# Fitting a nanobody to a phage tail assembly chaperone

The nanobody covered a largely helical surface on phage tail assembly chaperone protein (E, or 41 or 14) from Clostridiaceae, where hydrophobic side chains lay among polar and charged ones. The target sequence may represent a single domain of that protein.

Target: MARKISVKPVERIELEFADGTKKDILFSAASVATLDEEFDGALKVVSKIQTQPYETGAKIIYAGMKVCDDSITLDEVKALTVEMPFDIIMELIEEFTNNLSKTMNKKDIGAFKKDFIKEILQNMK

Starting nanobody: QVQLQESGGGLVQPGGSLRLSCAASGDTGFFFYMGWYRQAPGHQRELVAVKTFLGDTAYTESVKGRFTISRDNARKMVYLQMNSLKPEDTAVYYCNANYIGRRDGVDYSYNYWGQGTQVTVSS

Here is the predicted structure of the unmutated complex.
């Protein structure tokens, strides 16, 4: 008997801006690959949330938008995020990291979280 | 202005349990992490536990397996469940929260502290 695996599509996030512009975001393995290929890696990008929250947010949002629109550029996304409420940017970052923690090896995530927390604690001093 | 208020401290026998609570009020900006520090007489303040908005946690070694930090981001609450308490856990426990915001086009991070709640473990 063949093994059955149910595939449910990852849900898109739609951003609507005041001028009626709409942008779709998909946080998936493809968005992680974008961060790995175009930046220093998804985990390295996330490690900078506290010190560079807008720049980190722009990169993460870009990676999600690029899945839905391959023509999008980081500079276009940076321009969009300058006008976004901070709590929305942080909400999108949280959505991304929830997907990241579900798909990565437990040991790699554990090691990253330990290093990430250590860096946060050093900055508290 | 953000204010942090601890509750749940008290006197307990060795092996007992307490649950500390901390509520944030005032400006309801973004809290990057919330946690607990403690200070015993004659000692420096030390980290006990921290939990980020991403769910990452850290504990000082002496409390691992006995203490559990939890967080309610919507209510801006952080909790510390303390089990198997020992006399060496006696201290004033402080709530700590890191606020991240943007003012005049500049990102900033600021740590807020509660006034502290006494935990005493003695027979």
């Amino acid at each position: 008997m063949a093994r059955k695996i149910s595939v449910k599509p990852v849900e898109r996030i739609e951003l609507e801006f005041a001028d009626g512009t709409k942008k779709d975001i998909l946080f998936s393995a493809a968005s992680v690959a974008t961060l790995d290929e175009e930046f220093d890696g998804a985990l390295k990008v996330v490690s900078k949330i506290q010190t560079q929250p807008y720049e980190t947010g722009a990169k993460i949002i870009y990676a999600g938008m690029k899945v839905c629109d391959d023509s999008i550029t980081l500079d276009e996304v940076k321009a969009l995020t300058v006008e976004m409420p901070f709590d929305i940017i942080m909400e999108l970052i949280e959505e991304f990291t929830n997907n990241l923690s579900k798909t990565m090896n437990k040991k790699d995530i554990g090691a990253f979280k330990k290093d990430f927390i250590k860096e946060i604690l050093q900055n508290m001093k | 202005q953000v204010q942090l208020q601890e509750s749940g401290g008290g006197l307990v026998q060795p092996g007992g349990s307490l649950r500390l609570s901390c509520a944030a009020s005032g400006d309801t900006g973004f809290f990057f992490y919330m946690g607990w520090y403690r200070q015993a007489p004659g000692h420096q303040r030390e980290l006990v536990a921290v939990k980020t908005f991403l769910g990452d946690t850290a504990y000082t070694e002496s409390v691992k397996g006995r203490f559990t930090i939890s967080r309610d981001n919507a209510r801006k609450m952080v909790y510390l469940q303390m089990n198997s308490l020992k006399p060496e856990d006696t201290a004033v426990y402080y709530c700590n929260a890191n606020y991240i915001g943007r003012r005049d086009g500049v990102d900033y991070s600021y740590n807020y502290w509660g006034q502290g709640t006494q935990v005493t473990v003695s027979s």

All structures and binding outcomes here were computed, not measured. Numbering runs sequentially along each chain rather than following an antibody scheme, and residues belong to the nanobody unless marked as the target's.

At the start, F32 in CDR1 lay against target I49, Q50, F116 and I120. CDR2 and nearby framework residues followed the target helix from K113 to M124, while CDR3 covered target Q50, P53, Y54 and F86. Each step mutated the baseline, meaning the best design so far, and was compared with it.

## 1. I100Y

Per the model, binding after I100Y fell below the baseline. In CDR3, I100 had rested against target Q50 and F86. The mutant could not be placed reliably, so a poor fit for the larger ring was only an inference. Isoleucine stayed.

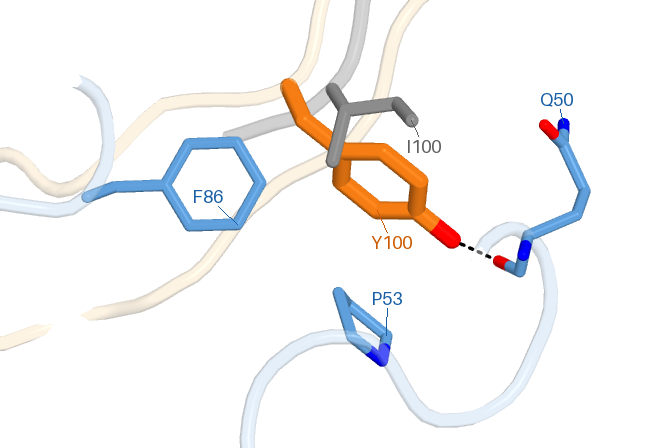
I100Y near target Q50, P53 and F86, with the old side chain gray, the new one orange and target residues blue. Throughout, dashed lines are the polar contacts of just the one model drawn; the text counts only contacts that most of the models share.

## 2. N98Y

The modeled complex suggested that N98Y left binding about unchanged. N98 in CDR3 had hydrogen-bonded to target Q50, which tyrosine only grazed, and a hydrogen bond appeared between N73 and target E94. Either the original bond mattered little or the new one compensated. The mutation was not kept.

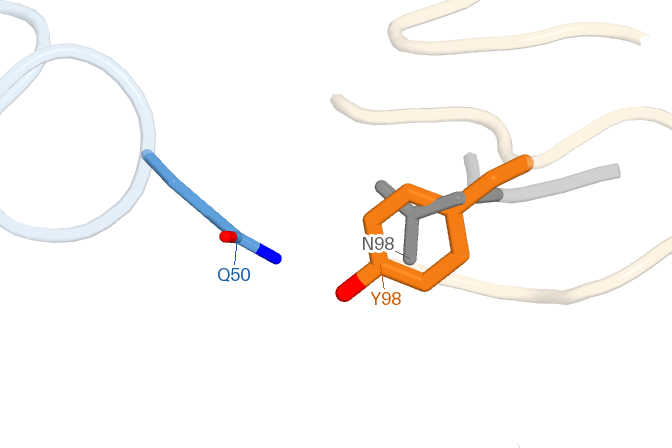
N98Y beside target Q50.

## 3. L54T/D56N/N98D

With L54T/D56N/N98D included, the binder was predicted to underperform the baseline. In CDR2, L54 had contacted target T97 and F116, and D56 target K113 and I117, while N98 had bonded to target Q50. No dependable complex emerged. Losing hydrophobic surface or relocating a negative charge could have hurt, but the causes were inseparable, and the set was dropped.

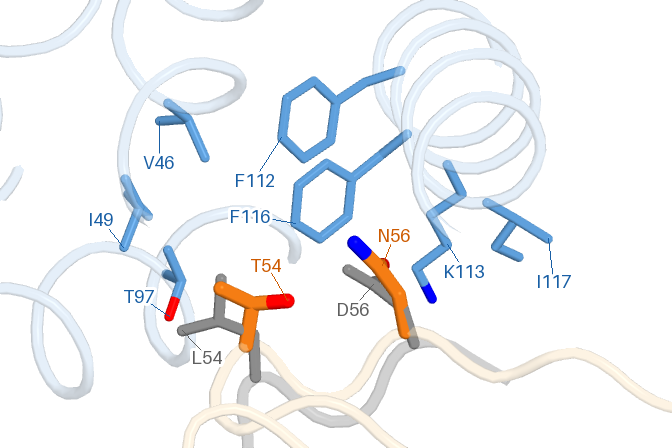
L54T/D56N among target residues including T97, K113, F116 and I117.

## 4. Y33K/N96Q

Computed binding moved downward after Y33K/N96Q. The ring of Y33 in CDR1 had lain against target I120 and M124, and N96 in CDR3 had just brushed that methionine. The mutant's placement was too uncertain for contacts to explain the decline. Neither mutation could be blamed alone, and neither was kept.

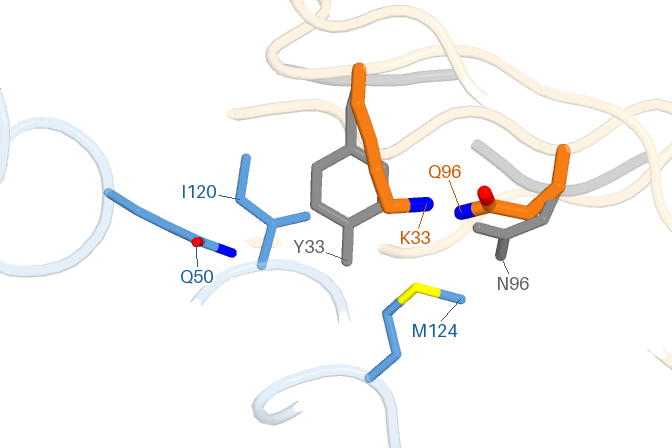
Y33K/N96Q near target Q50, I120 and M124.

## 5. Y33R

The predicted complex indicated that Y33R made little difference to binding. Arginine retained the contacts with target I120 and M124, plausibly through the hydrocarbon portion of its side chain. A ring therefore seemed dispensable here, and positive charge alone was an unlikely explanation for step 4. The baseline kept Y33.

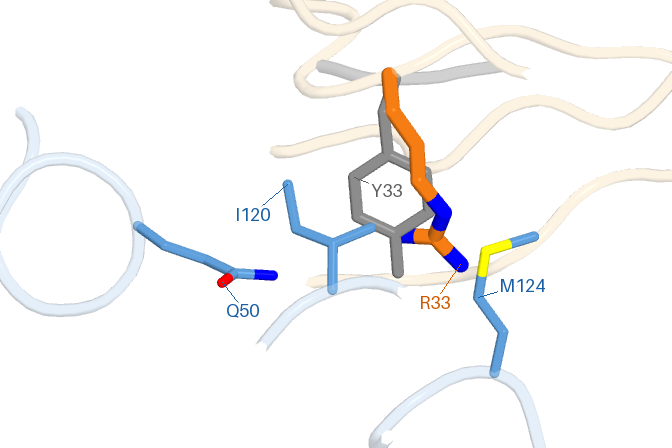
Y33R with target Q50, I120 and M124.

## 6. T57Y

Carrying T57Y, the binder was expected to track the baseline closely. Both side chains at this CDR2 position merely skimmed target I117, so the ring apparently found no useful surface. Elsewhere, F53 lost contact with target I49. Threonine was retained.

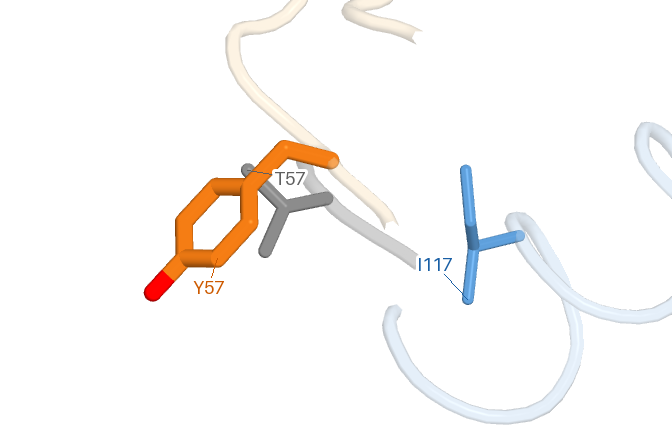
T57Y beside target I117.

## 7. D56E

Per the model, binding after D56E rose above the baseline. Aspartate had touched target K113 and I117, whereas glutamate kept only the lysine contact. Its extra methylene may have positioned the negative charge better against that lysine, although a salt bridge showed only in later models. D56E was carried forward.

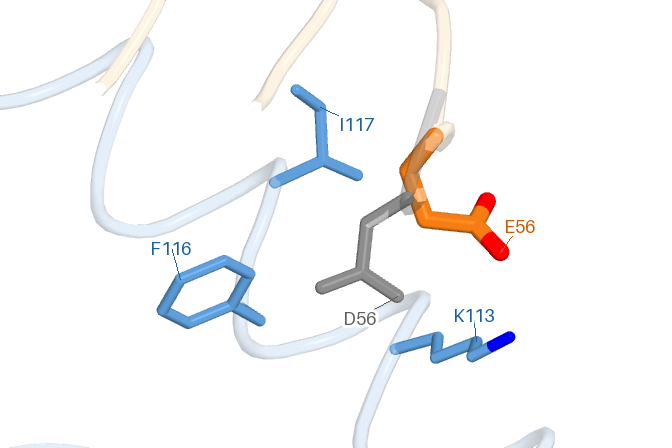
D56E near target K113, F116 and I117.

## 8. F31P/D104Y

The modeled complex suggested that F31P/D104Y tightened binding. Neither position 31 in CDR1 nor 104 in CDR3 touched the target consistently, before or after, but I100 gained contact with target M90. Proline restricts the backbone, so an indirect effect on loop shape was plausible, though neither mutation was tested alone. Both joined the baseline.

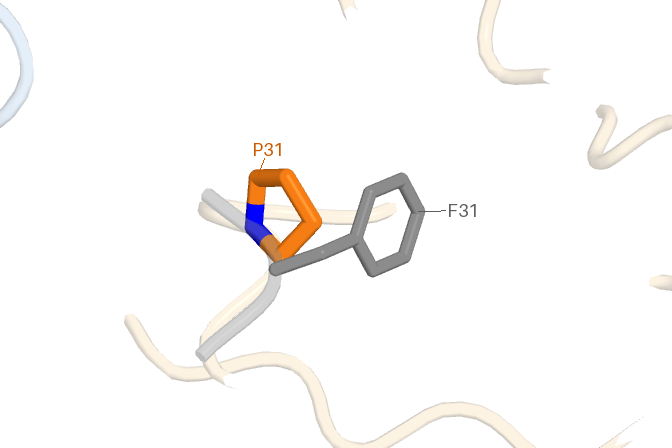
F31P, with no target residue near enough to be drawn.

## 9. I100F

With I100F in place, the binder was predicted to fall far short of the baseline. Isoleucine had nestled against target Q50, F86 and M90, and the mutant gave no trustworthy binding arrangement. Together with step 1, this suggested a space suited to a compact, branched side chain and unsuited to an aromatic ring. I100 remained.

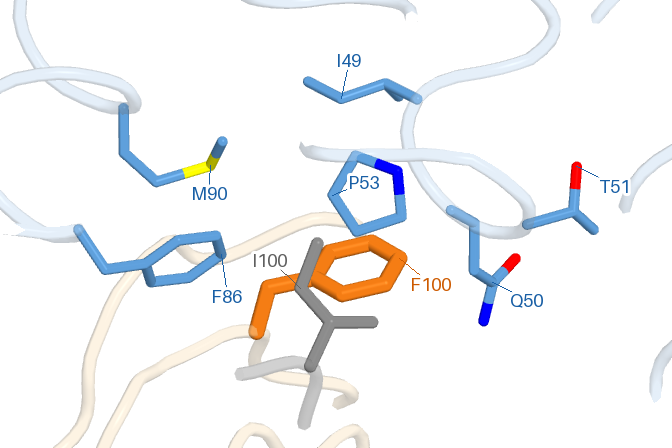
I100F among target residues including Q50, F86 and M90.

## 10. F32Q

Predicted binding declined after F32Q. Glutamine kept the contact with target Q50 but lost the hydrophobic target residues I49, F116 and I120. N98 also lost its hydrogen bond to target Q50, while N73 gained one to target E94. A polar amide probably could not replace a ring bridging nonpolar surfaces, and F32 stayed.

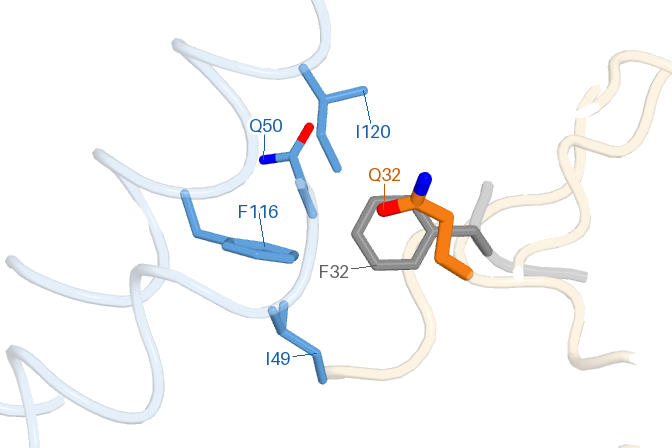
F32Q with target I49, Q50, F116 and I120.

## 11. F32L/A58S/G101A

The model indicated that F32L/A58S/G101A loosened binding. L32 reached target Q50 and I120 but no longer I49 or F116. In CDR2, S58 kept target I117 but lost L121, while CDR3 position 101 still only grazed target F86. N98 lost its bond to target Q50, and I100 parted from target Q50 and M90. Leucine's smaller reach may have contributed, but it was not isolated. The set was discarded.

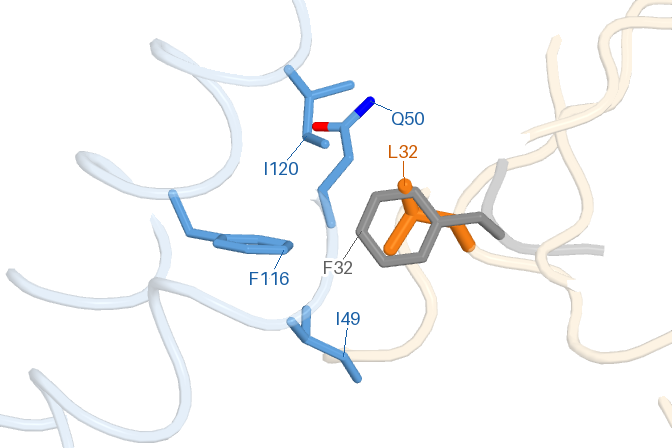
F32L with target I49, Q50, F116 and I120.

## 12. F32P/L54M/A58G

A binder bearing F32P/L54M/A58G was expected to bind far more weakly than the baseline. These mutations removed the bridging F32 ring, replaced the leucine against target T97 and F116, and deleted the methyl group against target I117 and L121. With no credible complex to inspect, lost packing could not be distinguished from altered backbone shape. None was kept.

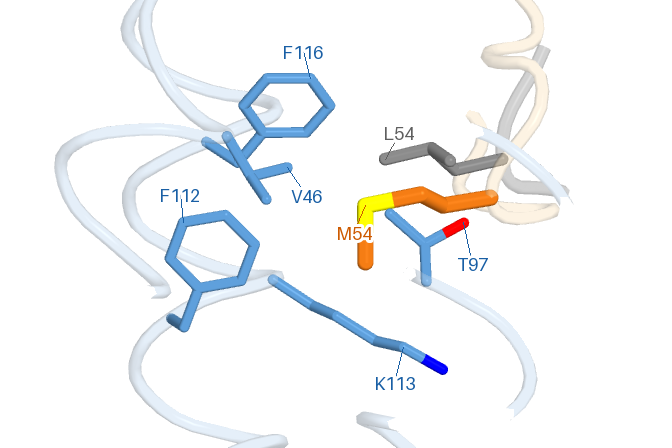
L54M among target residues including T97, K113 and F116.

## 13. T52H/N98D

Per the model, binding dropped sharply after T52H/N98D. T52 in CDR2 had fitted against target F116, I117 and I120, and histidine lost the I117 contact. D98 preserved the hydrogen bond to target Q50. Elsewhere, L47 gained target L121 and V50 lost target M124. These modest shifts did not explain so large a decline, though crowding at 52 or a partly buried charge at 98 might have. The pair was rejected.

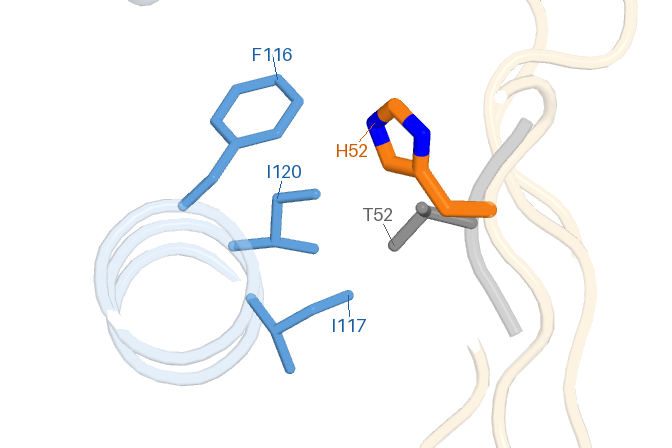
T52H beside target F116, I117 and I120.

## 14. D107Y

The modeled complex suggested that D107Y weakened binding. In CDR3, aspartate had touched target P53. Tyrosine added target Y54 and F86, and F53 picked up target T97. The broader contact did not account for the result, so perhaps a small or acidic residue suited this loop better. D107 stayed.

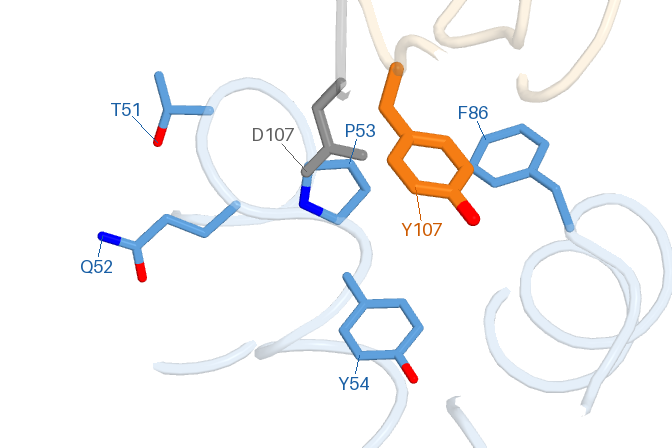
D107Y near target residues including P53, Y54 and F86.

## 15. R102T

With R102T included, the binder was predicted to roughly match the baseline. This CDR3 position exchanged contact with target Y54 for target F86. One aromatic neighbor may have substituted for the other, and the positive charge seemed unnecessary in this setting. The baseline retained arginine.

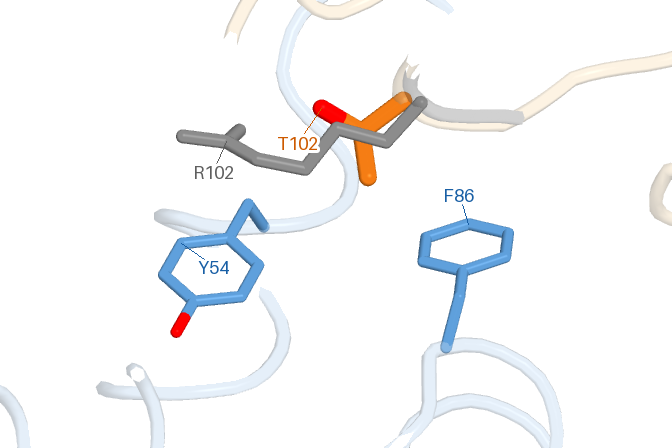
R102T with target Y54 and F86.

## 16. T52Y/E56W/D107V

Computed binding moved downward after T52Y/E56W/D107V. Y52 kept target I117 and I120 but lost F116. W56 spread over target F112, K113, F116 and I117, giving up the salt bridge from E56 to that lysine. V107 added target Y54 and F86 to P53.

Elsewhere, F30 gained target I49 and I93, and P31 gained target E94, while V50, A58 and N98 lost their respective links to target M124, I117 and Q50. The added bulk may not have repaid the lost polar interactions. All three mutations were dropped.

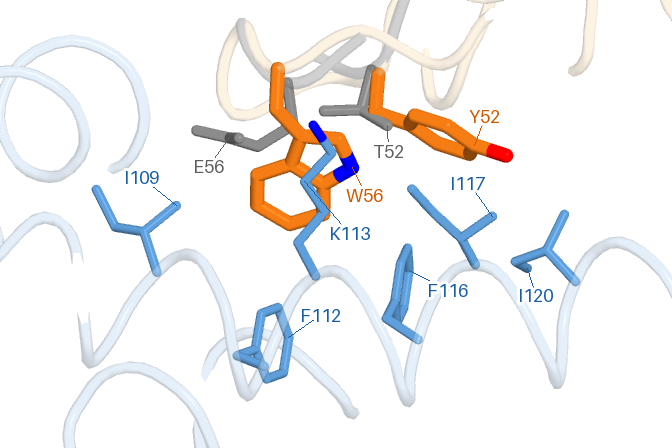
T52Y/E56W near target F112, K113, F116, I117 and I120, with the old binder laid onto the new pose.

## 17. F30R/G101M/S109Q

The predicted complex indicated that F30R/G101M/S109Q strengthened binding. In CDR1, F30 had lain against target F86, M90 and E94. Arginine kept target M90, formed a salt bridge with target E94 and made a backbone hydrogen bond with target D87. In CDR3, Q109 hydrogen-bonded to the backbone of target Q50, a residue serine had scarcely reached, while M101 lost glycine's faint contact with target F86.

F32 traded target F116 for M90, L54 gained target E94, and both N98 and I100 let go of target Q50. The new polar interactions plausibly helped, though no mutation could take individual credit. All three were carried forward.

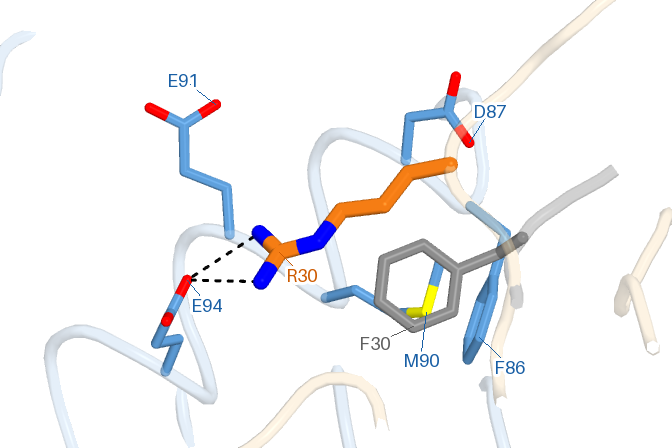
F30R near target F86, D87, M90, E91 and E94.

## 18. N98L

With N98L added, the binder was predicted to outbind the baseline. N98 had by then no consistent target contact. Leucine lightly touched target Q50, and I100 regained target Q50 while leaving target P53. Leucine may have settled the local packing once asparagine's hydrogen bond was gone, whereas the neutral N98Y result came when there was still a bond to lose. N98L was kept.

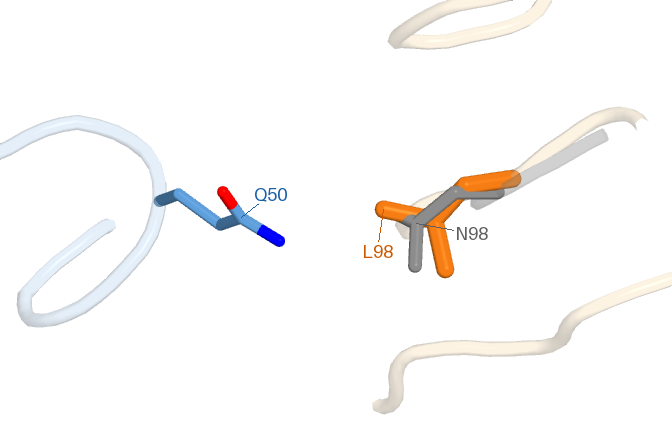
N98L beside target Q50.

## The resulting design

The best design combined F30R/F31P/D56E/N98L/G101M/D104Y/S109Q. Its predicted binding was far better than that of the starting nanobody, and its interface was modeled with confidence.

Final nanobody: QVQLQESGGGLVQPGGSLRLSCAASGDTGRPFYMGWYRQAPGHQRELVAVKTFLGETAYTESVKGRFTISRDNARKMVYLQMNSLKPEDTAVYYCNALYIMRRYGVDYQYNYWGQGTQVTVSS

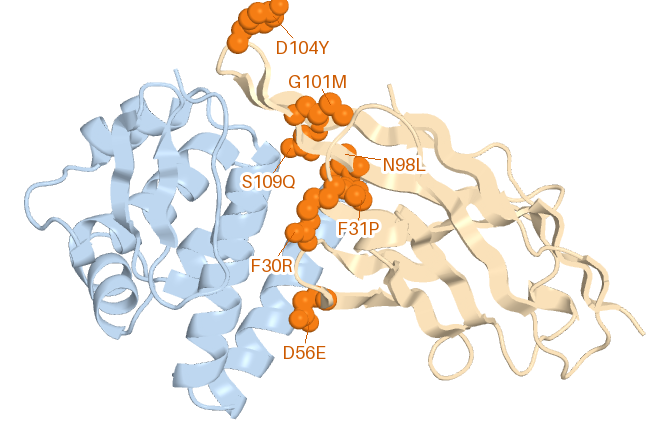
The whole final complex, with the target pale blue, the binder pale orange and side chains that differ from the start as orange spheres.

## What this target wants from a binder

The predictions favored a hydrophobic center with closely matched shapes: an aromatic F32 against target I49, Q50, M90 and I120, and a branched aliphatic I100 against target Q50 and F86. Small T52 and A58, together with L54, lined the target helix around F116 to L121, although these positions were changed only in combinations. Position 33 covered target I120 and M124 with either tyrosine or arginine.

Around that center, the models favored complementary charges and hydrogen bonds. Glutamate at 56, facing target K113, had support from a single mutation. R30, facing target D87 and E94, and Q109, bonding to target Q50, were supported only as part of a set with M101. Positions with little direct contact also mattered, with leucine favored at 98 in the final background and P31/Y104 favored as a pair.

The predictions argued against aromatic rings at 100, giving up the ring at 32 and tyrosine at 107. Less certainly, because the evidence came from combinations, they also disfavored bulky residues at 52, losing the acid at 56 and introducing one at 98. On this surface, they favored matching shape and charge over simply adding contact.